# Recognition of nicotinamidase by a designed minibinder

The target is nicotinamidase.

Target sequence: MRALVIVDVQNDFCEGGTLGVDGGALVAGRITAFLDEHAQDYAAVVATRDWHVDPGPHFADEGTEPDYTETWPVHCVAGTGGAELHPELDTEFIDAQFLKGRFDASYSGFDGQLGVPDMVRSGAPEGTAGPFGATAAAATAVEEDAPGLDDWLRAEGINSVTVVGIATDHCVRATVLDAIDAGYDTSVYTDLVTGVDPERSDEALELMEENGAVLQVWGGTAD

Starting binder sequence: NRAGLTSAERKLADLTSRAEFFFRKLEANPDNPPRPVLLQLRLKLRQAREKAEDPVHRAVREFIEARLAASPLSEADKAVIRQ

This is the structural model for those sequences.
Amino acid sequence: MRALVIVDVQNDFCEGGTLGVDGGALVAGRITAFLDEHAQDYAAVVATRDWHVDPGPHFADEGTEPDYTETWPVHCVAGTGGAELHPELDTEFIDAQFLKGRFDASYSGFDGQLGVPDMVRSGAPEGTAGPFGATAAAATAVEEDAPGLDDWLRAEGINSVTVVGIATDHCVRATVLDAIDAGYDTSVYTDLVTGVDPERSDEALELMEENGAVLQVWGGTAD
Amino acid sequence: NRAGLTSAERKLADLTSRAEFFFRKLEANPDNPPRPVLLQLRLKLRQAREKAEDPVHRAVREFIEARLAASPLSEADKAVIRQ
């Protein structure tokens, strides 16, 4: 059976966010339009999300410049609007979500753990600002024994994944390579992903294909 | 197949089909239904309730509530889904 894995389509990774990727809002809308037509082709549709509580050196120290490779500006802080799924992504298609990076960087969706259902939503950016804005409620968004993405997919009888989302050259790349390494038949819709850097994104897609991913094109419109 | 359906008709079919799939998974083992599937169905009911002013979501909510009432699941498990 097949699953669609929607990687990190969150406000902070879209236009206006702290790590906004050009085309993020467009990709969110295109994924919604794709699902309006193709949702029944998948046994499961799931999302992954950065969900940072205290990710350590993943966030640049206060007063220092991030290097955008190992250290980043504060983003996707648990319980804030930046961590919410983008409003153009229709969350009613989403069966489950996997929260990653509470206490580390966690670029791959396969580092995520099953989140509680109340967190499958979208919303405008709002909430308390701060480098460690997590609360006790945000820290309890994941139950102690929550399964990881790989365990959850196997329990659902999934052996094939299609990956879409943000960013082609970062979290999408890491998630696709991990899916291949875990033994899934893996595909990517190249017009349902967007990346930070065009050249690195092209290299990431080539690397995914060289490692066994099937690159596909949806070819539809998000009107 | 989805040919000839409006967007509203597809949405209703998709949401009710997903809810029915979760009901069937729970009812395969009604004495010990998997907790993650109880929570998935709770999510679908919550989403439908939040948007019930819209006719599609009202129909989804009514479908889930009627299907739940007819289900052989325990009252304790039904209460989890209704939260």

All structures here are computed, and every change in binding is a prediction rather than a measurement.

## The acidic surface and the Pro117 patch of the target

The first variant combines two binder mutations, p.Lys25Tyr and p.Lys44Phe. Lys25, in the first helix, forms a salt bridge with target Glu156. Lys44, in the second, pairs with target Asp95 and hydrogen-bonds to the backbone of target Glu92 and Ile94. The combination is predicted to be strongly deleterious. No reliable binding mode emerges, probably because aromatic rings cannot replace the positive charges, though neither mutation is isolated.

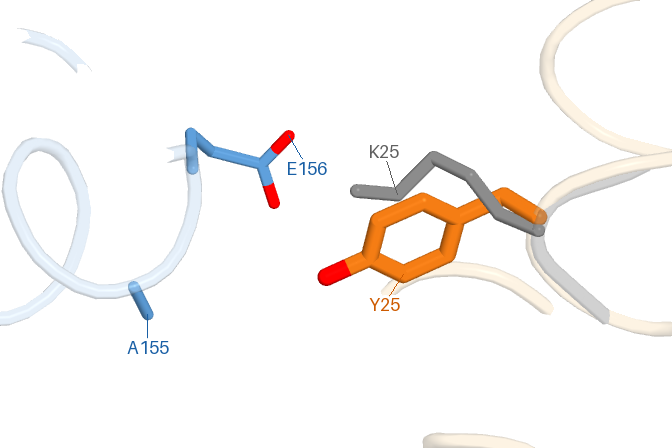
p.Lys25Tyr, overlaid on the earlier pose, is shown near target Ala155 and Glu156, with the old side chain gray, the new one orange and target residues blue. The close-ups each come from a single predicted structure, whose polar contacts are dashed; the text goes by what most predictions agree on, which may be fewer bonds.

The mutation p.Leu43Glu replaces a second-helix leucine that rests against target Pro117 and Val120. It too is predicted to be strongly deleterious. The binder's placement becomes uncertain, plausibly because a carboxylate suits neither this nonpolar patch nor nearby target Asp118.

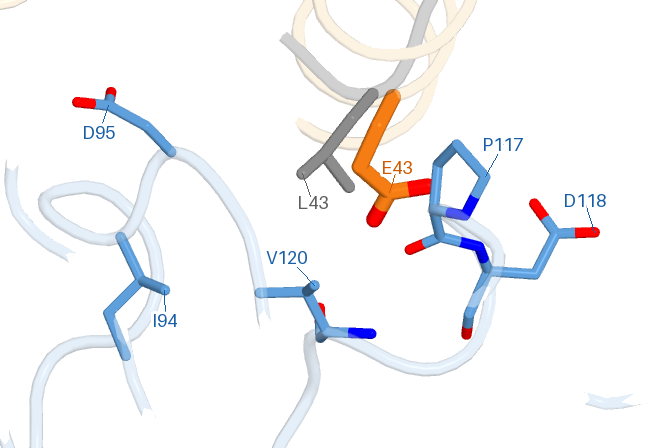
p.Leu43Glu, overlaid on the earlier pose, is shown with target Pro117, Asp118 and Val120.

With p.Lys44Arg, the lysine that engages target Glu92, Ile94 and Asp95 gives way to another cation. The change is predicted to be beneficial, and this variant becomes the running best. Arg44 keeps the backbone hydrogen bonds and the salt bridge. Elsewhere, binder Asp14 settles against target Phe93, while binder Gln47 loses its packing with target Glu92. The broad guanidinium group may bridge several oxygens more comfortably than an amine does.

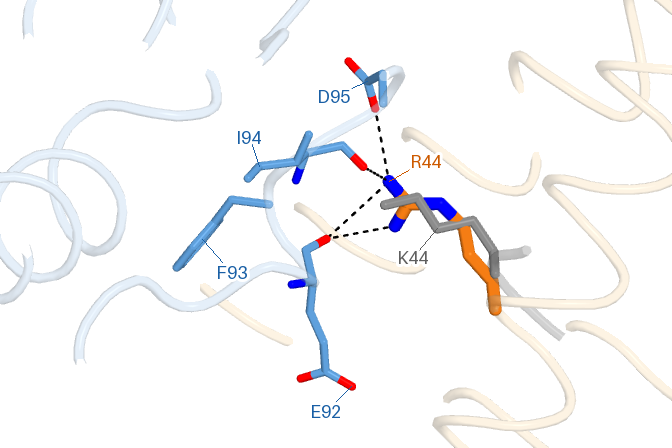
p.Lys44Arg is shown with target Glu92, Phe93, Ile94 and Asp95.

On this background, p.Gln40Ala accompanies p.Leu43Glu. Binder Gln40 hydrogen-bonds to the backbone of target Asp95, and Leu43 lies against target Pro117. The pair is predicted to be highly deleterious. Ala40 makes no lasting contact, Glu43 only grazes target Asp118, and binder Arg46 loses its salt bridge to that aspartate. Charge repulsion again seems likely, leaving the cost of Ala40 unknown.

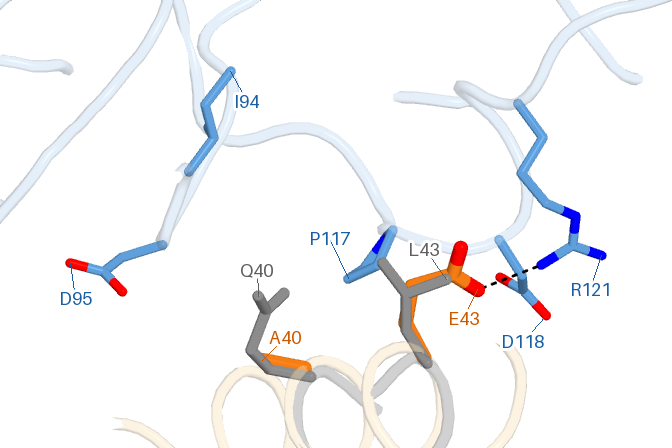
p.Gln40Ala and p.Leu43Glu are shown with target Asp95, Pro117 and Asp118.

In the first helix, p.Lys11Asn removes a lysine that forms salt bridges with target Asp90 and Glu92. This mutation is predicted to be severely deleterious. The model finds no dependable pose, which suggests that a short, neutral amide cannot serve this acidic pair.

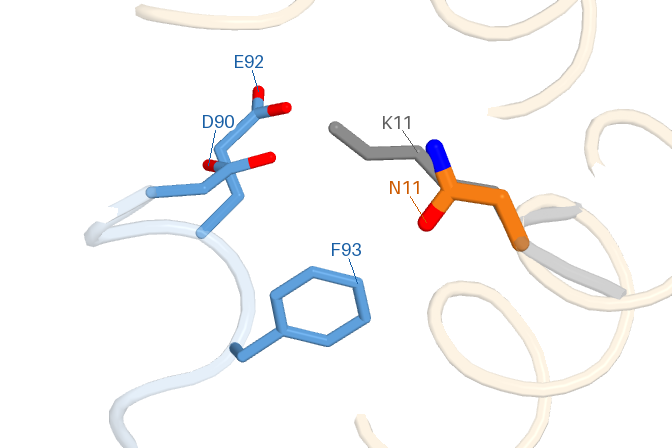
p.Lys11Asn, overlaid on the earlier pose, is shown with target Asp90, Glu92 and Phe93.

## The binder's amino terminus and second helix

The next variant carries p.Arg2Val and p.Arg10His. Arg2, in the terminal loop, only brushes target Gln40, whereas Arg10 holds target Asp36 through a salt bridge and a backbone hydrogen bond. Together they are predicted to be deleterious. Val2 has no stable partner, and His10 merely skims target Asp36 and Glu37. Binder Ser7 also loses its hydrogen bond to target Asp36, although binder Arg18 gains contact with target Val45. The weakened hold on Asp36 is the likelier cause.

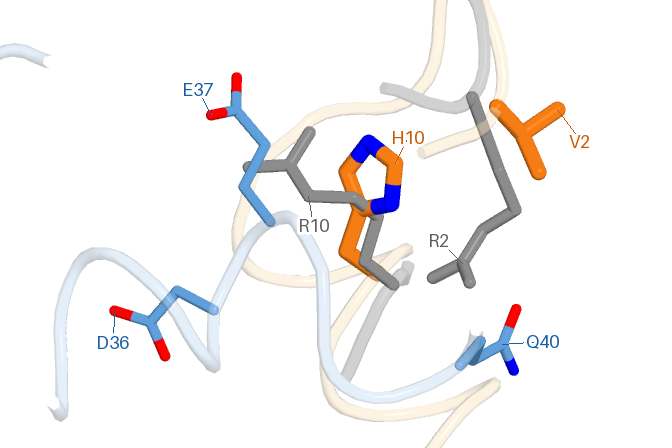
p.Arg2Val and p.Arg10His are shown with target Asp36, Glu37 and Gln40.

The mutation p.Glu50Ile alters a second-helix residue with no persistent target contact. It is predicted to be strongly deleterious. Ile50 makes no such contact either, yet the binder shifts on the target. Direct contacts do not explain the result.

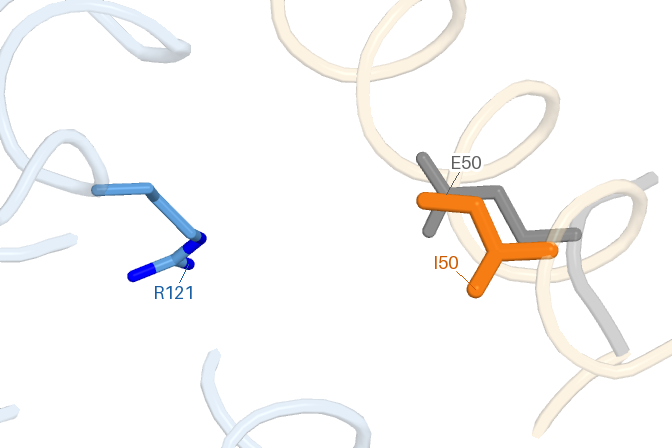
p.Glu50Ile is shown near target Arg121.

In p.Gln40Arg, arginine replaces the binder amide that hydrogen-bonds to the backbone of target Asp95. Its effect is predicted to be highly deleterious. The complex can no longer be modelled with confidence. Even beside an acidic residue, fit to the backbone may matter more than added positive charge.

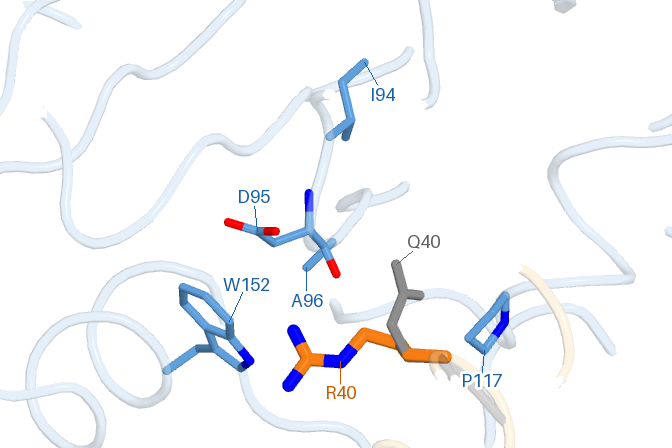
p.Gln40Arg, overlaid on the earlier pose, is shown with target Ile94, Asp95 and Pro117.

Another variant joins p.Arg2Leu, at the light contact with target Gln40, to p.Leu39Phe, where the leucine leans on target Pro117. The pairing is predicted to be strongly deleterious. Leu2 lies against target Gln40, Phe39 meets target Val116 instead of Pro117, and binder Arg35 gains a salt bridge with target Glu143. However, binder Ser7 loses its hydrogen bond to target Asp36, and binder Arg10 its salt bridge. These losses may outweigh the gains, but cannot be assigned to either mutation.

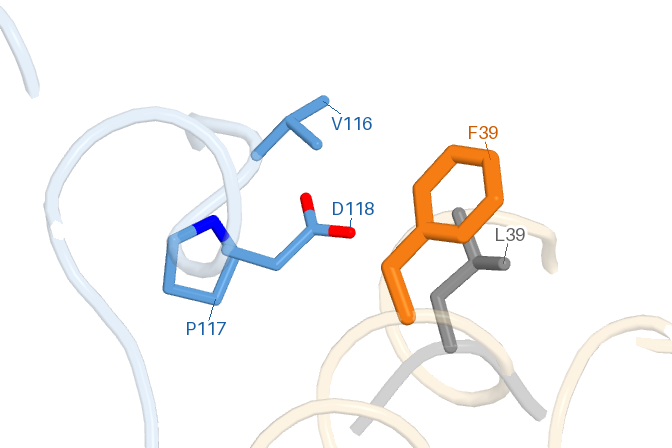
p.Leu39Phe is shown with target Val116, Pro117 and Asp118.

## Around target Asp95

The mutations p.Arg18Asn and p.Arg44Lys alter arginines in the first and second helices. Both pair with target Asp95, and Arg44 also binds the neighbouring target backbone. This variant is predicted to be severely deleterious. Its binding mode is unresolved. Since Lys44 supports a pose in the starting design, losing the charge and reach of Arg18 is the stronger suspect.

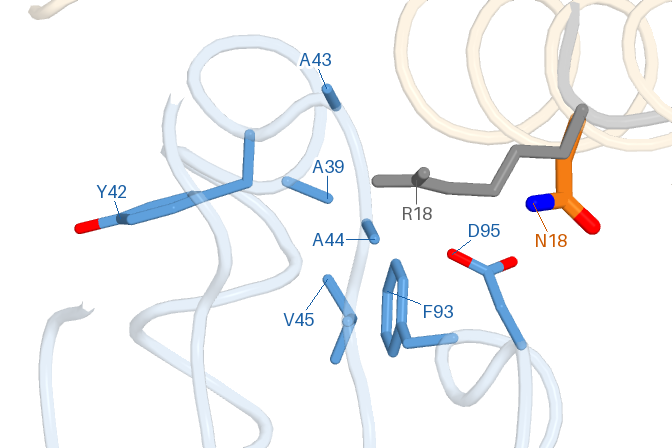
p.Arg18Asn, overlaid on the earlier pose, is shown with target Ala43, Phe93 and Asp95.

Next, p.Gln40Met and p.Arg44Tyr replace binder residues that hydrogen-bond to the target backbone at Glu92, Ile94 and Asp95, with Arg44 also supplying a salt bridge. The substitutions are predicted to be highly deleterious. No convincing complex forms in the model. Methionine has no side-chain donor and tyrosine no positive charge, so either could undo this polar network.

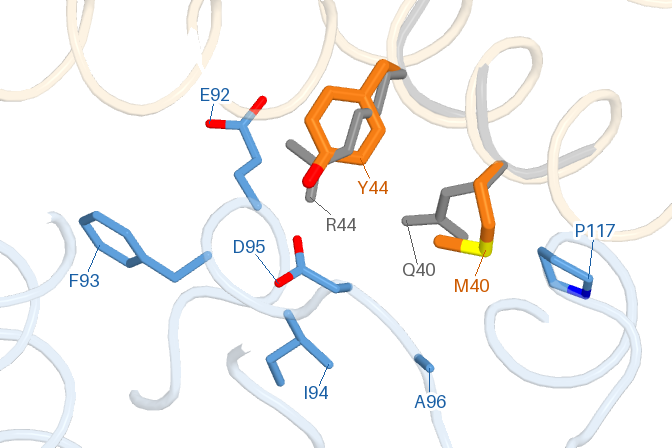
p.Gln40Met and p.Arg44Tyr, overlaid on the earlier pose, are shown with target Glu92, Ile94 and Asp95.

A further variant couples p.Asp14Leu with p.Arg18Asn. Binder Asp14 touches target Phe93, and Arg18, one turn along, pairs with target Asp95. The result is predicted to be strongly deleterious. Placement is again unreliable. The recurrence of Asn18 points toward the missing arginine, while the effect of Leu14 remains unknown.

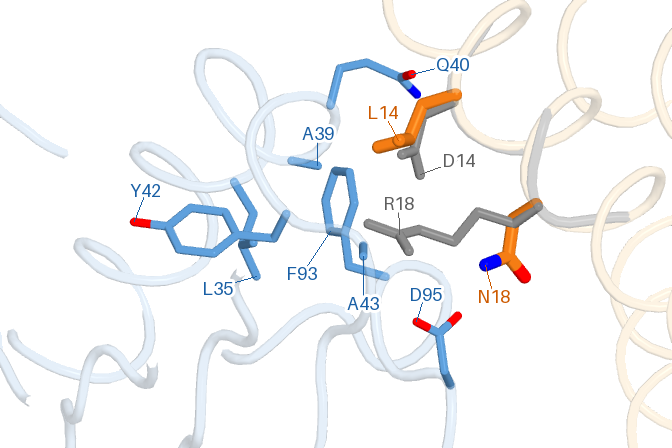
p.Asp14Leu and p.Arg18Asn, overlaid on the earlier pose, are shown with target Ala39, Phe93 and Asp95.

With p.Lys25His and p.Gln40Lys, the binder residues changed are those that pair with target Glu156 and bond to the backbone of target Asp95, respectively. This combination is predicted to be severely deleterious. It yields no trustworthy pose. Histidine is short and mostly neutral, and lysine may fit position 40 as poorly as arginine appears to, so both could contribute.

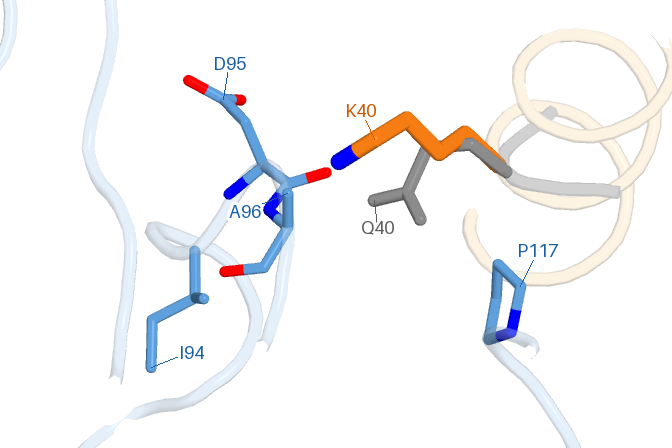
p.Gln40Lys, overlaid on the earlier pose, is shown with target Ile94, Asp95 and Pro117.

The following variant introduces p.Phe21Arg and p.Leu38Ile. Phe21, in the first helix, scarcely reaches target Glu156, and Leu38, in the second, has no regular target partner. The pair is predicted to be strongly beneficial, and both mutations enter the running best. Arg21 only grazes target Ala43 and Asp95, Ile38 stays out of contact, and binder Arg44 loses its salt bridge with Asp95. The contacts therefore do not explain the gain. Added positive charge near an acidic surface might help, as might altered packing within the binder.

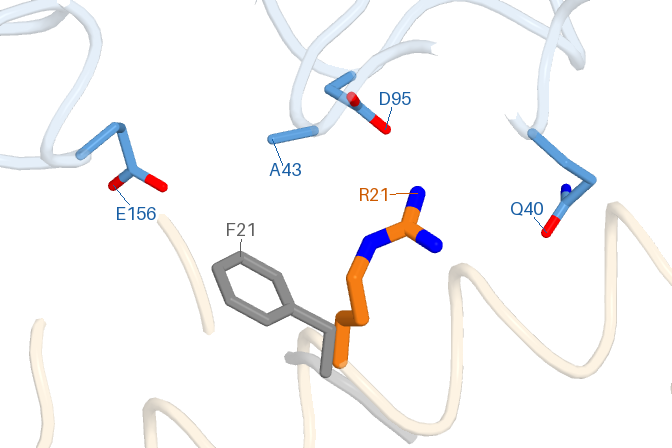
p.Phe21Arg is shown with target Ala43, Asp95 and Glu156.

The new running best then receives p.Arg18Ile and p.Gln47Tyr. Arg18 now lies against target Phe93, hydrogen-bonds to its backbone and pairs with target Asp95. Gln47 makes only glancing contact with target Glu92 and Arg121. The variant is predicted to be highly deleterious. The model cannot place it securely. Isoleucine offers none of arginine's polar interactions, which again implicates position 18, although Tyr47 may share the responsibility.

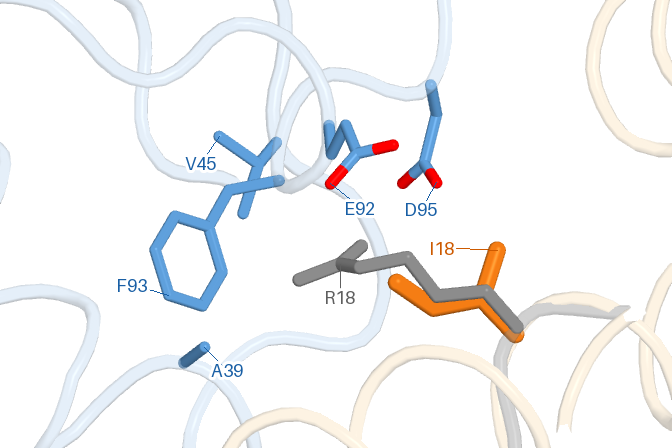
p.Arg18Ile, overlaid on the earlier pose, is shown with target Val45, Phe93 and Asp95.

## The edges of the interface

The mutations p.Arg2Tyr and p.Pro36Trp lie in separate parts of the binder. Arg2 has no sustained target contact at this stage, while Pro36, near the start of the second helix, touches target Leu114. They are predicted to be beneficial, and both are carried forward. Tyr2 rests against target Gln40 and hydrogen-bonds to it, Trp36 contacts target Leu114 and Trp152, and binder Arg35 gains a salt bridge with target Glu143. The rings probably bury extra surface without disturbing the central contacts, though their separate contributions are unknown.

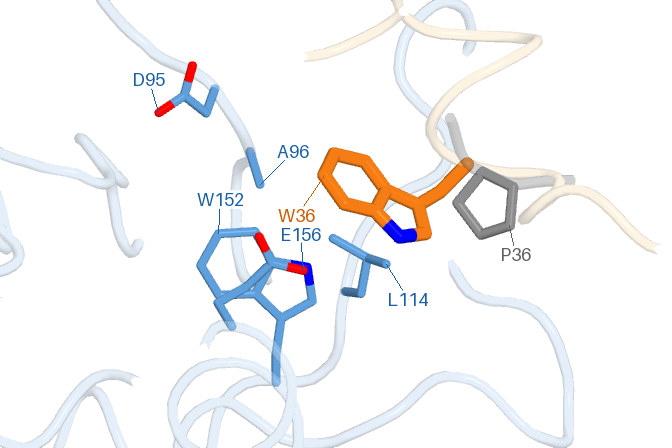
p.Pro36Trp is shown with target Leu114, Trp152 and Glu156.

## What the target asks of a binder

The best design overall carries p.Arg2Tyr, p.Phe21Arg, p.Pro36Trp, p.Leu38Ile and p.Lys44Arg. Its interface is modelled with confidence, and it is predicted to bind far better than the starting design.

Final binder sequence: NYAGLTSAERKLADLTSRAERFFRKLEANPDNPPRWVILQLRLRLRQAREKAEDPVHRAVREFIEARLAASPLSEADKAVIRQ

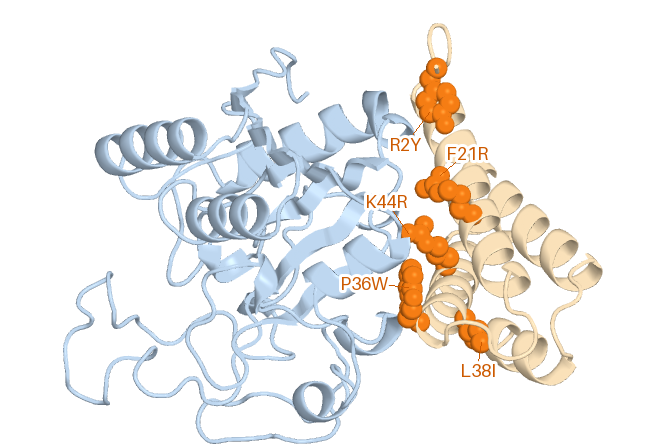
The final complex is shown with the target pale blue, the binder pale orange and the side chains that differ from the start as orange spheres.

The predictions favor long, positive side chains facing the target's carboxylates: binder Arg10 at target Asp36, Lys11 at Asp90 and Glu92, Arg18 at Asp95, and Lys25 at Glu156. Among these, only Lys11 is tested alone. Binder Arg35, Arg42, Arg46 and Lys51 make further salt bridges in the model but are never mutated.

The target backbone from Glu92 to Asp95 appears to need well-fitted hydrogen-bond donors, with arginine preferred over lysine at binder position 44 and glutamine best among the residues tried at 40. Beside target Pro117, the predictions favor keeping binder Leu39 and Leu43. At the edges, they favor binder Tyr2 together with Trp36, and Arg21 together with Ile38.

The changes to avoid, by these predictions, are a negative charge at binder position 43, arginine at 40, and short or uncharged replacements for the cations above. Isoleucine at 50 is also disfavored, showing that a position can matter to predicted binding without steadily touching the target.